# Reading an antibody interface on an Agrococcus SRPBCC family protein

The binder covers a mixed surface on an SRPBCC family protein from Agrococcus, where short helices, strands and loops bring aromatic, aliphatic and charged side chains together. The binder is an antibody Fv, and each trial compares a variant with the incumbent, the best design so far. All structures and outcomes here come from a computational model, so they are plausible predictions that no experiment has checked.

Target sequence: MTQRATVWLTDWQVGDTGLAAAPGIEVEWRLSAPDVWTARLFGDPRSIDFELDTEVDAVPGRAVIVTRGLVEDVECVRVTRSPDGAAVDGSATTERVRSTLEMLEGDVMGYLVRLRVDAMTPDVT

Starting Fv: VH: EVQLVQSGAEVKKPGASVKVSCKASGYQFLRYNIYWVRQAPGQGLEWIGEINVYFRMTNFNEKFKSRATLTVDTSTSTAYLELSSLRSEDTAVYYCARWDNDNYWGQGTLVTVSS VL: DIQMTQSPSSLSASVGDRVTITCKASQNIEDDLAWFQQKPGKAPKGLIYSADNLESGVPSRFSGSGSGTDFTLTISSLQPEDFATYYCQQYYEPPYTFGQGTKVEIK

A model of the two together, with the target as the first chain:
């Protein structure tokens, strides 16, 4: 049975790491559990399986899973902001894009990347 | 070196508001939550709430939700707690802390509420 | 709200003693528990996160154990600088509540 995972990436993570994701590209990413703040962006609970983990140094006790997979789909995520700049709960919308490197208009919060998972290995060191 | 430096002590009357600042340095401000804790004289620690800096979304202890506001200014790497409608029982030392596996705390800000 | 109950509320000990402080949660918090040390007039200092992981720079005489509802902080050989008040805190779900504190005093 083919396993799929939806991965959240913030726009700053993409900018800082230069990680490219586009359909047909194979990736090997360090992933961790999604946090509760990410879930609040979407109206009904969205099945977000992981967040990209860009921590440079290993952190004891943090569960990280090294995941190899094929990118099947990339969506950019935009939110509505209140006058004080806060993302409004449940306001996230998605739009399919060609890659995480596509030049996009507007206020992009991050990306949802769907992977067809080939391997998952816990990072215990 | 991670540092959180808070604004100085405040004396307020009941019904007033106070705004405490917490200037962060030594790390990427957007990557970590800031949470706020207070400690009344001779008492334990009480969590007030937290702000996710990147989303600028907040989460509060319900006790404070109607009176507390958490904000950030990313251009100065500064977090703020504003507490309104002050009462004498709000007299406490107010701390900011960076949310992480390793926790970093500001030095504290004494807020005294008296007539 | 998850209630955190520490035992004992205070204790007297001598340098070199083994000190054990317990913290009970009113519901399962998995291992989402931290321990803090606080000296008079100072901000709290983090010791342990995720129940049993030492924060950077914390002496190895400190250790934590437990999961679920019952947690323990142990100081294997008490030093003069360890006389302080110790707090547990759960961060399983908001509000992130603290225990009432345990004061460790010199005998």
């Amino acid at each position: 049975m083919t396993q799929r995972a939806t991965v959240w990436l913030t726009d700053w993570q993409v900018g800082d790491t230069g990680l490219a994701a586009a359909p047909g590209i194979e990736v090997e990413w360090r992933l961790s559990a999604p946090d509760v703040w990410t879930a609040r962006l979407f109206g009904d609970p969205r099945s977000i399986d992981f967040e990209l983990d860009t921590e440079v140094d290993a952190v004891p006790g943090r569960a990280v899973i090294v995941t190899r997979g094929l990118v099947e789909d990339v969506e950019c995520v935009r939110v509505t902001r209140s006058p004080d700049g806060a993302a409004v709960d449940g306001s996230a919308t998605t739009e399919r894009v060609r890659s995480t490197l596509e030049m996009l208009e507007g206020d992009v919060m991050g990306y949802l990347v769907r992977l067809r998972v080939d391997a998952m290995t816990p990072d215990v060191t | 070196e991670v540092q959180l430096v808070q604004s100085g002590a405040e004396v307020k009357k009941p019904g007033a508001s106070v705004k405490v600042s917490c200037k962060a340095s030594g790390y990427q401000f957007l990557r970590y939550n800031i949470y706020w804790v207070r400690q009344a004289p001779g008492q334990g620690l009480e969590w007030i709430g937290e702000i996710n800096v990147y989303f600028r979304m907040t989460n509060f202890n319900e006790k404070f939700k109607s009176r507390a506001t958490l904000t950030v200014d990313t251009s100065t790497s500064t977090a703020y707690l504003e507490l309104s409608s002050l009462r004498s029982e709000d007299t406490a030392v107010y701390y900011c802390a960076r949310w992480d596996n390793d926790n970093y705390w500001g030095q504290g800000t004494l807020v005294t509420v008296s007539s | 709200d998850i209630q955190m109950t520490q035992s004992p509320s205070s204790l007297s000990a001598s340098v070199g003693d083994r000190v054990t402080i317990t913290c009970k949660a009113s519901q399962n918090i998995e291992d989402d528990l931290a321990w803090f040390q606080q000296k008079p007039g100072k901000a709290p200092k983090g010791l342990i996160y995720s129940a049993d992981n030492l924060e950077s720079g914390v002496p190895s005489r400190f250790s934590g154990s437990g999961s679920g509802t019952d947690f323990t902080l142990t100081i294997s050989s008490l030093q003069p600088e360890d006389f302080a008040t110790y707090y547990c805190q759960q961060y399983y779900e908001p509000p992130y509540t603290f225990g009432q504190g345990t004061k460790v005093e010199i005998k």

Residues are numbered sequentially along each chain, not by an antibody scheme.

## CDR-L2 and CDR-H2

Trial 1. What does light-chain Asn53→Tyr do?

Prediction: It is predicted to stabilize the complex and becomes the incumbent. Asparagine only grazes target Pro60 and Gly61, whereas tyrosine rests against both. A flat ring probably covers this loop better, although heavy-chain Arg31 loses its salt bridge to target Glu55.

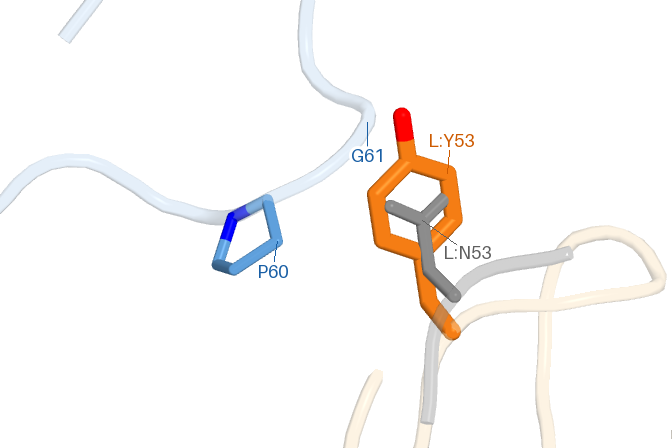
Light-chain Asn53→Tyr beside target Pro60 and Gly61, with the old side chain gray, the new one orange and target residues blue. These views use one predicted model apiece and draw its polar contacts as dashes; the text goes by what most predictions agree on, which may be fewer bonds.

Trial 2. How does heavy-chain Arg56→Ser fare?

Prediction: Strong destabilization is expected, and the incumbent stays. Arginine lies against target Gly85 and Ala86, while the serine variant cannot be placed reliably on the target. Those modest contacts do not explain so large an effect.

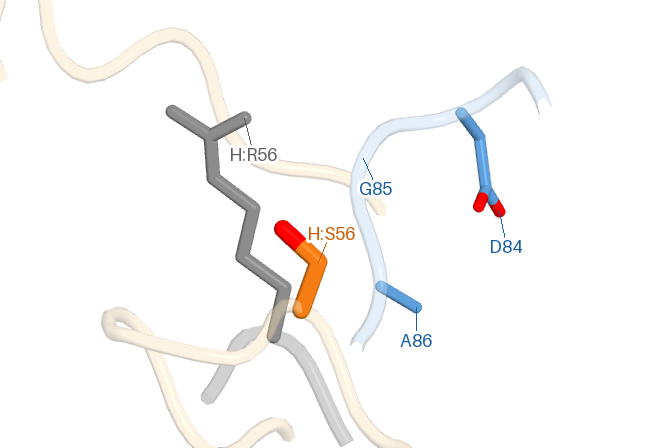
Heavy-chain Arg56→Ser, laid onto the incumbent's pose, near target Asp84, Gly85 and Ala86.

Trial 3. What follows from heavy-chain Asn52→His/Phe55→Tyr?

Prediction: The pair is predicted to stabilize the complex and is carried forward. Histidine meets target Trp37, as asparagine does. Tyrosine keeps phenylalanine's contacts with target Trp8, Trp37, Leu41 and Met109 and its backbone hydrogen bond to Ala87, while adding a hydrogen bond to Trp8.

Elsewhere, heavy-chain Gln28 bonds to target Asp16, heavy-chain Leu30 reaches target Trp12, and heavy-chain Arg31 bonds to the target's Thr54 backbone. Adding a polar bond without sacrificing hydrophobic contact plausibly helps, but neither replacement can take sole credit.

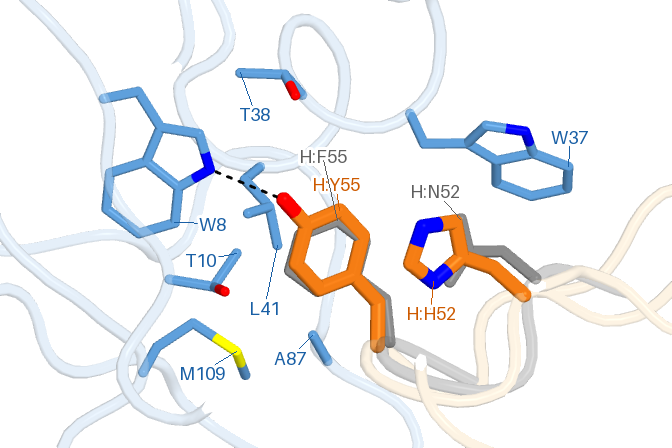
Heavy-chain Asn52→His/Phe55→Tyr among target Trp8, Trp37, Leu41, Ala87 and Met109.

## The light-chain loops

Trial 4. Does light-chain Asp52→Lys matter?

Prediction: Modelled stability is about the same, so the incumbent remains. Neither side chain holds a steady target contact, which may be why reversing the charge matters little. Elsewhere, heavy-chain Arg31 nears the like-charged target Arg62, and heavy-chain hydrogen bonds to target Thr54 and Glu55 disappear, as does light-chain Tyr49's contact with target Pro60.

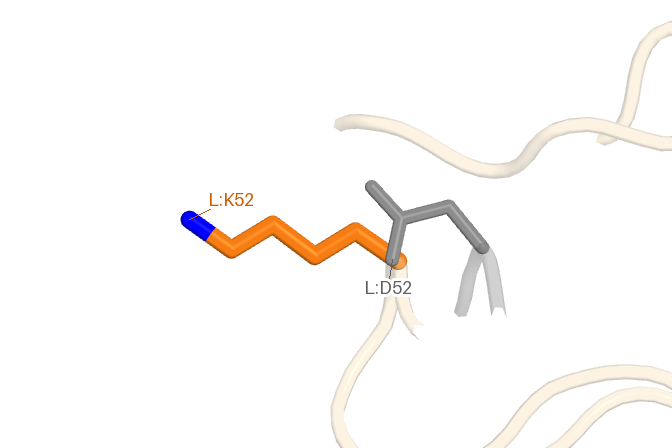
Light-chain Asp52→Lys, with no target residue close enough to draw.

Trial 5. What about heavy-chain Val53→Thr with light-chain Glu30→Asp/Tyr91→Gly?

Prediction: The set is predicted to leave stability essentially unchanged and is not kept. None of these positions consistently touches the target, before or after. Heavy-chain Tyr55 and Asn59 gain hydrogen bonds to target Thr38 and Arg40, respectively, without a net benefit.

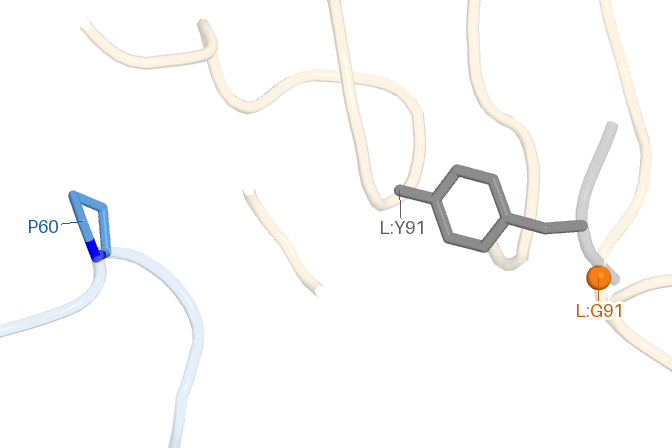
Light-chain Tyr91→Gly, with target Pro60 drawn.

## CDR-H2 and the surface around target Trp37

Trial 6. What is the effect of heavy-chain Met57→Trp?

Prediction: This replacement is predicted to destabilize the complex and is dropped. Methionine fits among target Trp37, Arg40, Leu41, Ala87 and Asp89. Tryptophan bonds to the Ala87 backbone but loses Asp89, and neighboring heavy-chain Thr58 loses its backbone hydrogen bond to target Arg40. Heavy-chain Arg31 also approaches target Arg62. The rigid double ring may fit less comfortably than a flexible chain.

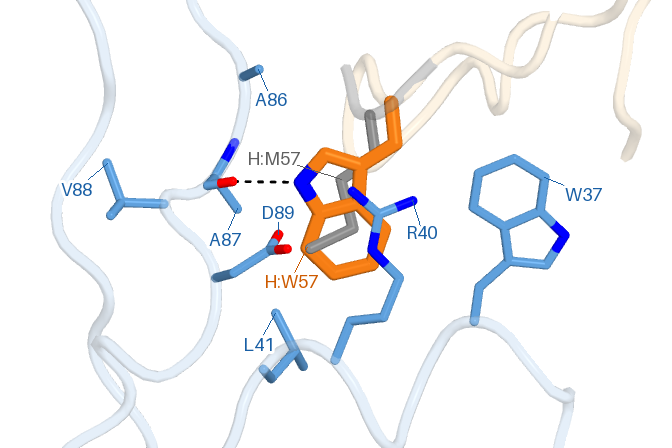
Heavy-chain Met57→Trp among target Trp37, Arg40, Leu41, Ala87 and Asp89.

Trial 7. How does the complex respond to heavy-chain Glu50→Leu/Arg56→Asn?

Prediction: The model points to severe destabilization, and the incumbent stands. Originally the glutamate touches target Trp37, and the arginine touches Gly85 and Ala86. The variant has no dependable bound arrangement, so its contacts cannot be read, and either replacement could be responsible.

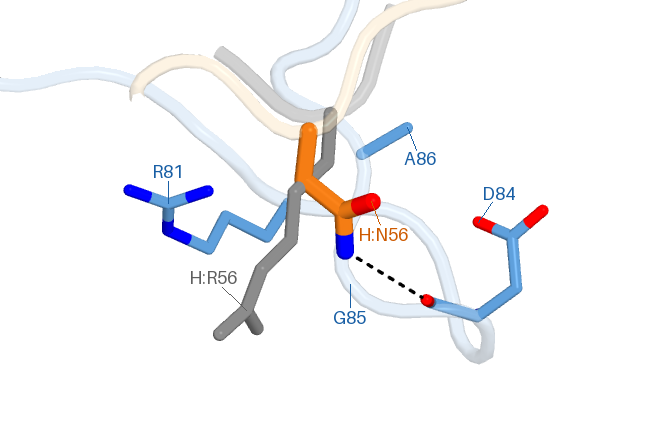
Heavy-chain Arg56→Asn near target Arg81, Asp84, Gly85 and Ala86.

Trial 8. What comes of heavy-chain Tyr54→Glu/Arg56→Gln?

Prediction: Together they are expected to destabilize the complex, so neither is kept. Glutamine preserves arginine's contacts with target Gly85 and Ala86. Glutamate hydrogen-bonds to target Thr10 and the Trp12 backbone, but gives up tyrosine's close fit against Trp12 and Met109 and its bond to the Met109 backbone. Heavy-chain Tyr32 also loses its bond to target Glu55. Stripping a ring from a hydrophobic patch is a likely cost, though it is not isolated here.

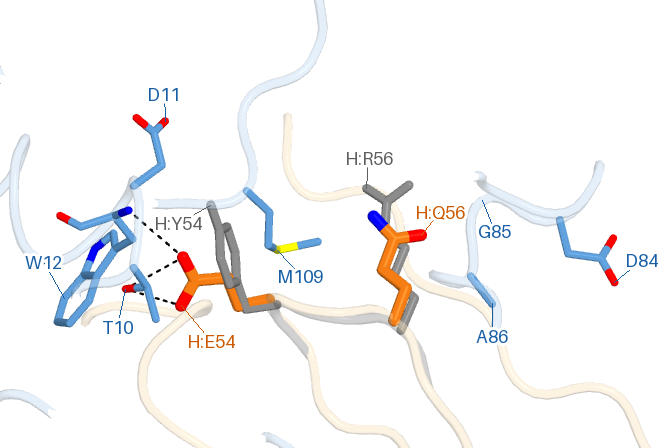
Heavy-chain Tyr54→Glu/Arg56→Gln with target Thr10, Trp12, Gly85, Ala86 and Met109.

Trial 9. Where does heavy-chain Tyr55→Met/Met57→Tyr/Asp100→Thr lead?

Prediction: It is predicted to destabilize the complex greatly and is discarded. No trustworthy pose emerges. In the incumbent, Asp100 has no steady target contact, whereas Tyr55 and Met57 share target Trp37, Leu41 and Ala87. Exchanging the ring and the flexible chain may spoil their fit, even though both positions stay largely hydrophobic.

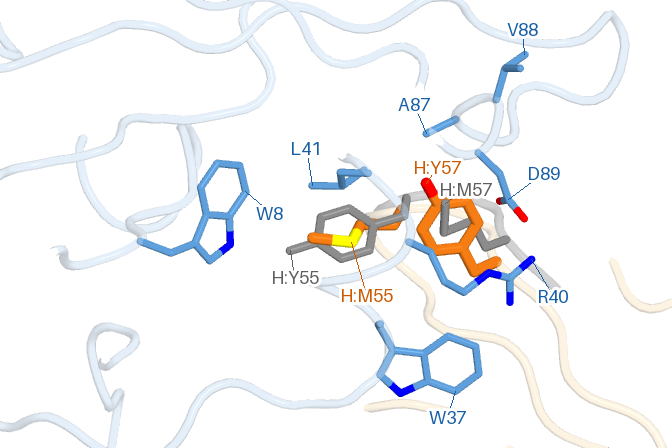
Heavy-chain Tyr55→Met/Met57→Tyr near target Trp8, Trp37, Arg40, Leu41 and Ala87.

Trial 10. What happens with heavy-chain Tyr54→His/Met57→Leu/Asn59→Thr?

Prediction: Computed stability hardly moves, and the incumbent is retained. Histidine keeps tyrosine's contacts with target Thr10, Trp12 and Met109, hydrogen-bonding to Asp11 instead of the Met109 backbone. Leucine keeps target Trp37, Arg40 and Ala87 but misses Leu41 and Asp89. Threonine trades asparagine's Trp37 contact for a bond to Arg40, and heavy-chain Tyr55 gains target Thr38. Gains and losses may roughly cancel.

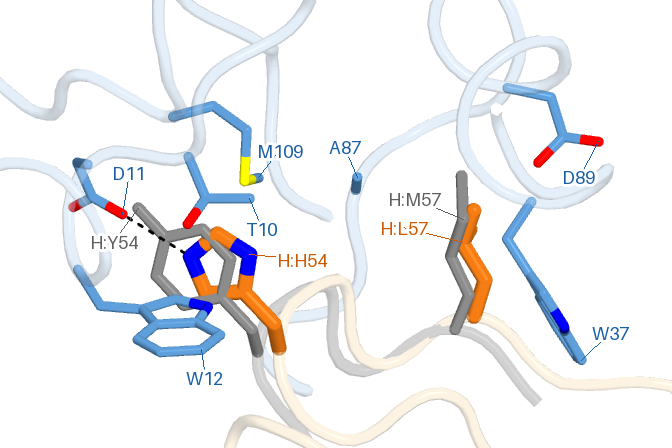
Heavy-chain Tyr54→His/Met57→Leu with target Thr10, Asp11, Trp12, Trp37, Ala87 and Met109.

Trial 11. How does heavy-chain His52→Phe/Thr58→Val/Asn59→Met compare?

Prediction: A large destabilization is predicted, leaving the incumbent in place. His52 and Asn59 both touch target Trp37, and the Thr58 backbone bonds to target Arg40. With all three made nonpolar, the model cannot settle on a pose. This region may need some polarity beside the tryptophan, but no single cause can be identified.

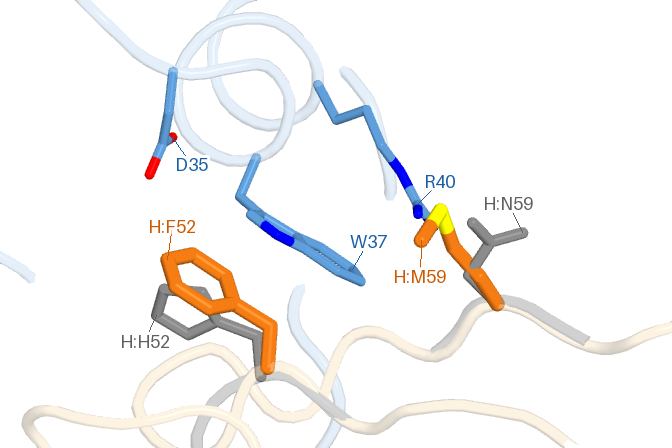
Heavy-chain His52→Phe/Asn59→Met, laid onto the incumbent's pose, near target Asp35, Trp37 and Arg40.

Trial 12. What results from heavy-chain Tyr54→Phe with light-chain Tyr91→Ile?

Prediction: The pair is predicted to be roughly neutral and is not adopted. Phenylalanine still covers target Thr10, Trp12 and Met109 but cannot bond to the Met109 backbone. Light-chain position 91 stays out of steady contact. Heavy-chain Arg31 loses the salt bridge to target Glu55 that it forms again in this incumbent. Alongside the histidine and glutamate variants, this suggests that the ring at heavy-chain position 54 matters more than its hydroxyl.

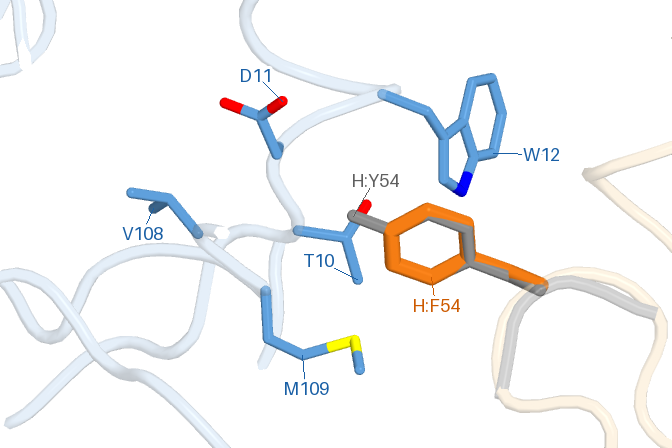
Heavy-chain Tyr54→Phe beside target Thr10, Trp12 and Met109.

## CDR-H1 and the other loops

Trial 13. What does heavy-chain Asn33→Pro change?

Prediction: Expected stability stays level, and the incumbent continues. Proline sits against target Trp37, which asparagine only brushes, and heavy-chain His52 and Tyr55 gain bonds to target Asp35 and Thr38. However, heavy-chain Gln28 and Arg31 lose their polar links to target Asp16, Thr54 and Glu55, possibly offsetting those gains.

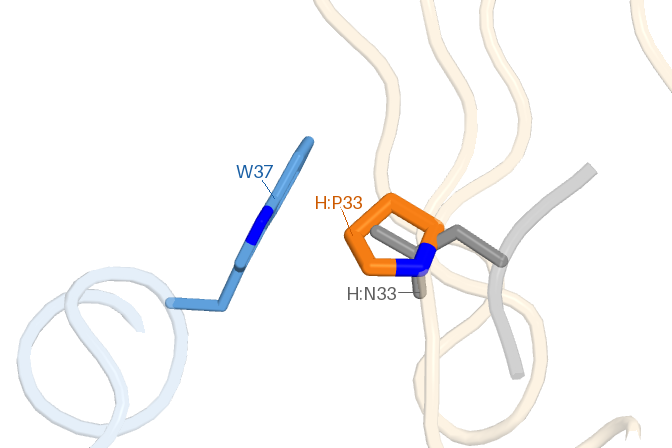
Heavy-chain Asn33→Pro beside target Trp37.

Trial 14. What does the model make of heavy-chain Arg56→Gly?

Prediction: It predicts little change in stability, so arginine stays. Glycine loses target Gly85 and only skims Ala86. Arginine's charge and contacts therefore seem dispensable, despite the serine result. Glycine might accommodate a loop shape that serine disfavors, but the contacts do not explain the difference.

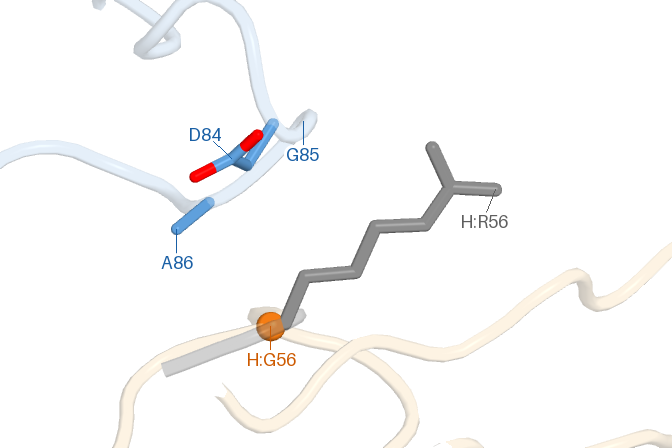
Heavy-chain Arg56→Gly near target Asp84, Gly85 and Ala86.

Trial 15. How does heavy-chain Asn33→Lys/Tyr55→Phe turn out?

Prediction: The combination is predicted to destabilize the complex sharply and is set aside. It yields no reliable pose. Phenylalanine cannot make tyrosine's hydrogen bond to target Trp8, yet it fits this site in the starting design. Suspicion thus leans toward the long, charged lysine, which replaces an asparagine at the edge of target Trp37, although it is not tested alone.

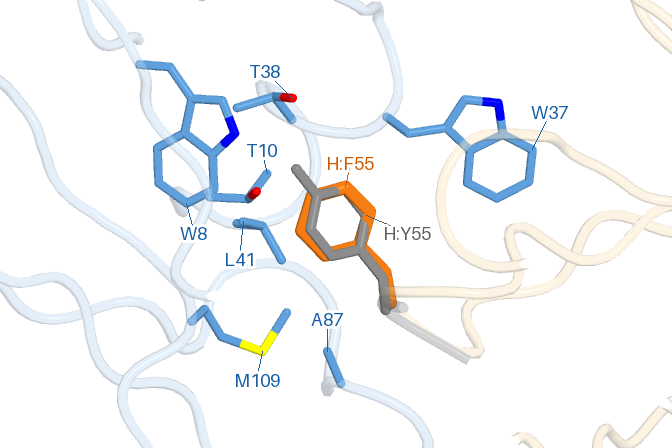
Heavy-chain Tyr55→Phe among target Trp8, Trp37, Thr38, Leu41 and Met109.

Trial 16. What is the outcome of heavy-chain Gln28→Arg/Arg31→Lys/Asn101→Tyr?

Prediction: The set is predicted to stabilize the complex and becomes the incumbent. Arg28 turns glutamine's hydrogen bond with target Asp16 into a salt bridge and also leans on Trp12. Lys31 retains the Trp12 contact and Glu55 salt bridge and lies closely along Glu55, but loses the Thr54 backbone bond. In CDR-H3, Tyr101 presses against target Val59 and Arg62, where asparagine only brushes Val59 and Pro60.

Heavy-chain His52 and Tyr55 also gain bonds to target Asp35 and Thr38. Charge pairing and broader coverage plausibly both help, but their shares are unknown.

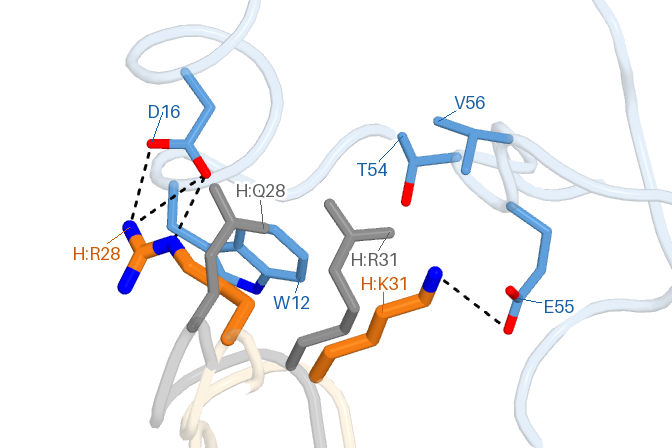
Heavy-chain Gln28→Arg/Arg31→Lys near target Trp12, Asp16, Thr54 and Glu55.

Trial 17. What does light-chain Glu55→Asp do?

Prediction: No appreciable shift in stability is predicted, and the incumbent holds. The shorter side chain keeps the same charge, and neither version steadily contacts the target.

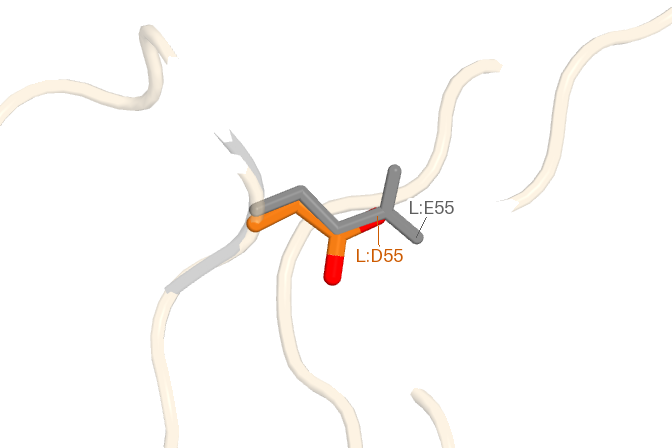
Light-chain Glu55→Asp, with no target residue close enough to draw.

## The whole interface

The best design comes from trial 16. It carries light-chain Asn53→Tyr and heavy-chain Gln28→Arg/Arg31→Lys/Asn52→His/Phe55→Tyr/Asn101→Tyr. Its interface is modelled with confidence, and the complex is predicted to be far more stable than the starting one.

Final Fv: VH: EVQLVQSGAEVKKPGASVKVSCKASGYRFLKYNIYWVRQAPGQGLEWIGEIHVYYRMTNFNEKFKSRATLTVDTSTSTAYLELSSLRSEDTAVYYCARWDYDNYWGQGTLVTVSS VL: DIQMTQSPSSLSASVGDRVTITCKASQNIEDDLAWFQQKPGKAPKGLIYSADYLESGVPSRFSGSGSGTDFTLTISSLQPEDFATYYCQQYYEPPYTFGQGTKVEIK

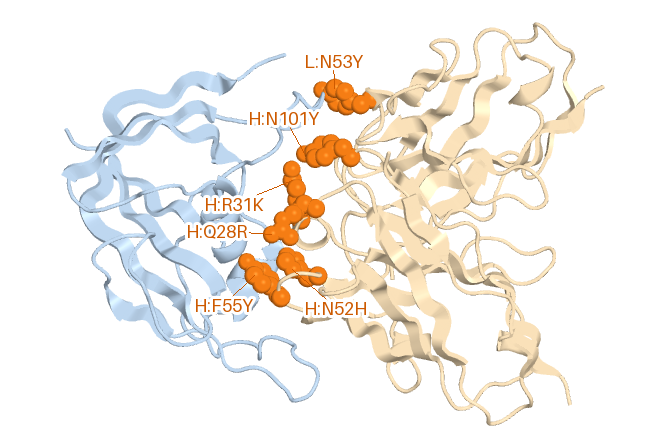
The whole final complex, with the target pale blue, the binder pale orange and side chains that differ from the start as orange spheres.

The predictions favor a core built on heavy-chain CDR-H2. Position 54 suits a ring over target Thr10, Trp12 and Met109. Position 55 suits tyrosine, which joins hydrophobic contact to hydrogen bonds with target Trp8 and Thr38. Position 57 suits a flexible nonpolar chain such as methionine. Polar residues at 50, 52 and 59 border target Trp37, with His52 bonding to target Asp35, and Asn59 and the Thr58 backbone to target Arg40.

Around that core, the predictions favor positive side chains at heavy-chain 28 and 31, facing target Asp16 and Glu55. They also favor tyrosines at light-chain 53 and heavy-chain 101, covering the target loop from Val59 to Arg62. Of these gains, only the light-chain tyrosine is shown alone.

They argue against tryptophan at heavy-chain 57 and serine at 56, where arginine or glycine serves. With less certainty, because the replacements come in groups, they disfavor removing the ring at heavy-chain 54 or 55, placing lysine at 33, or making the polar border of target Trp37 more hydrophobic. Replacements at positions that do not contact the target offer little predicted benefit.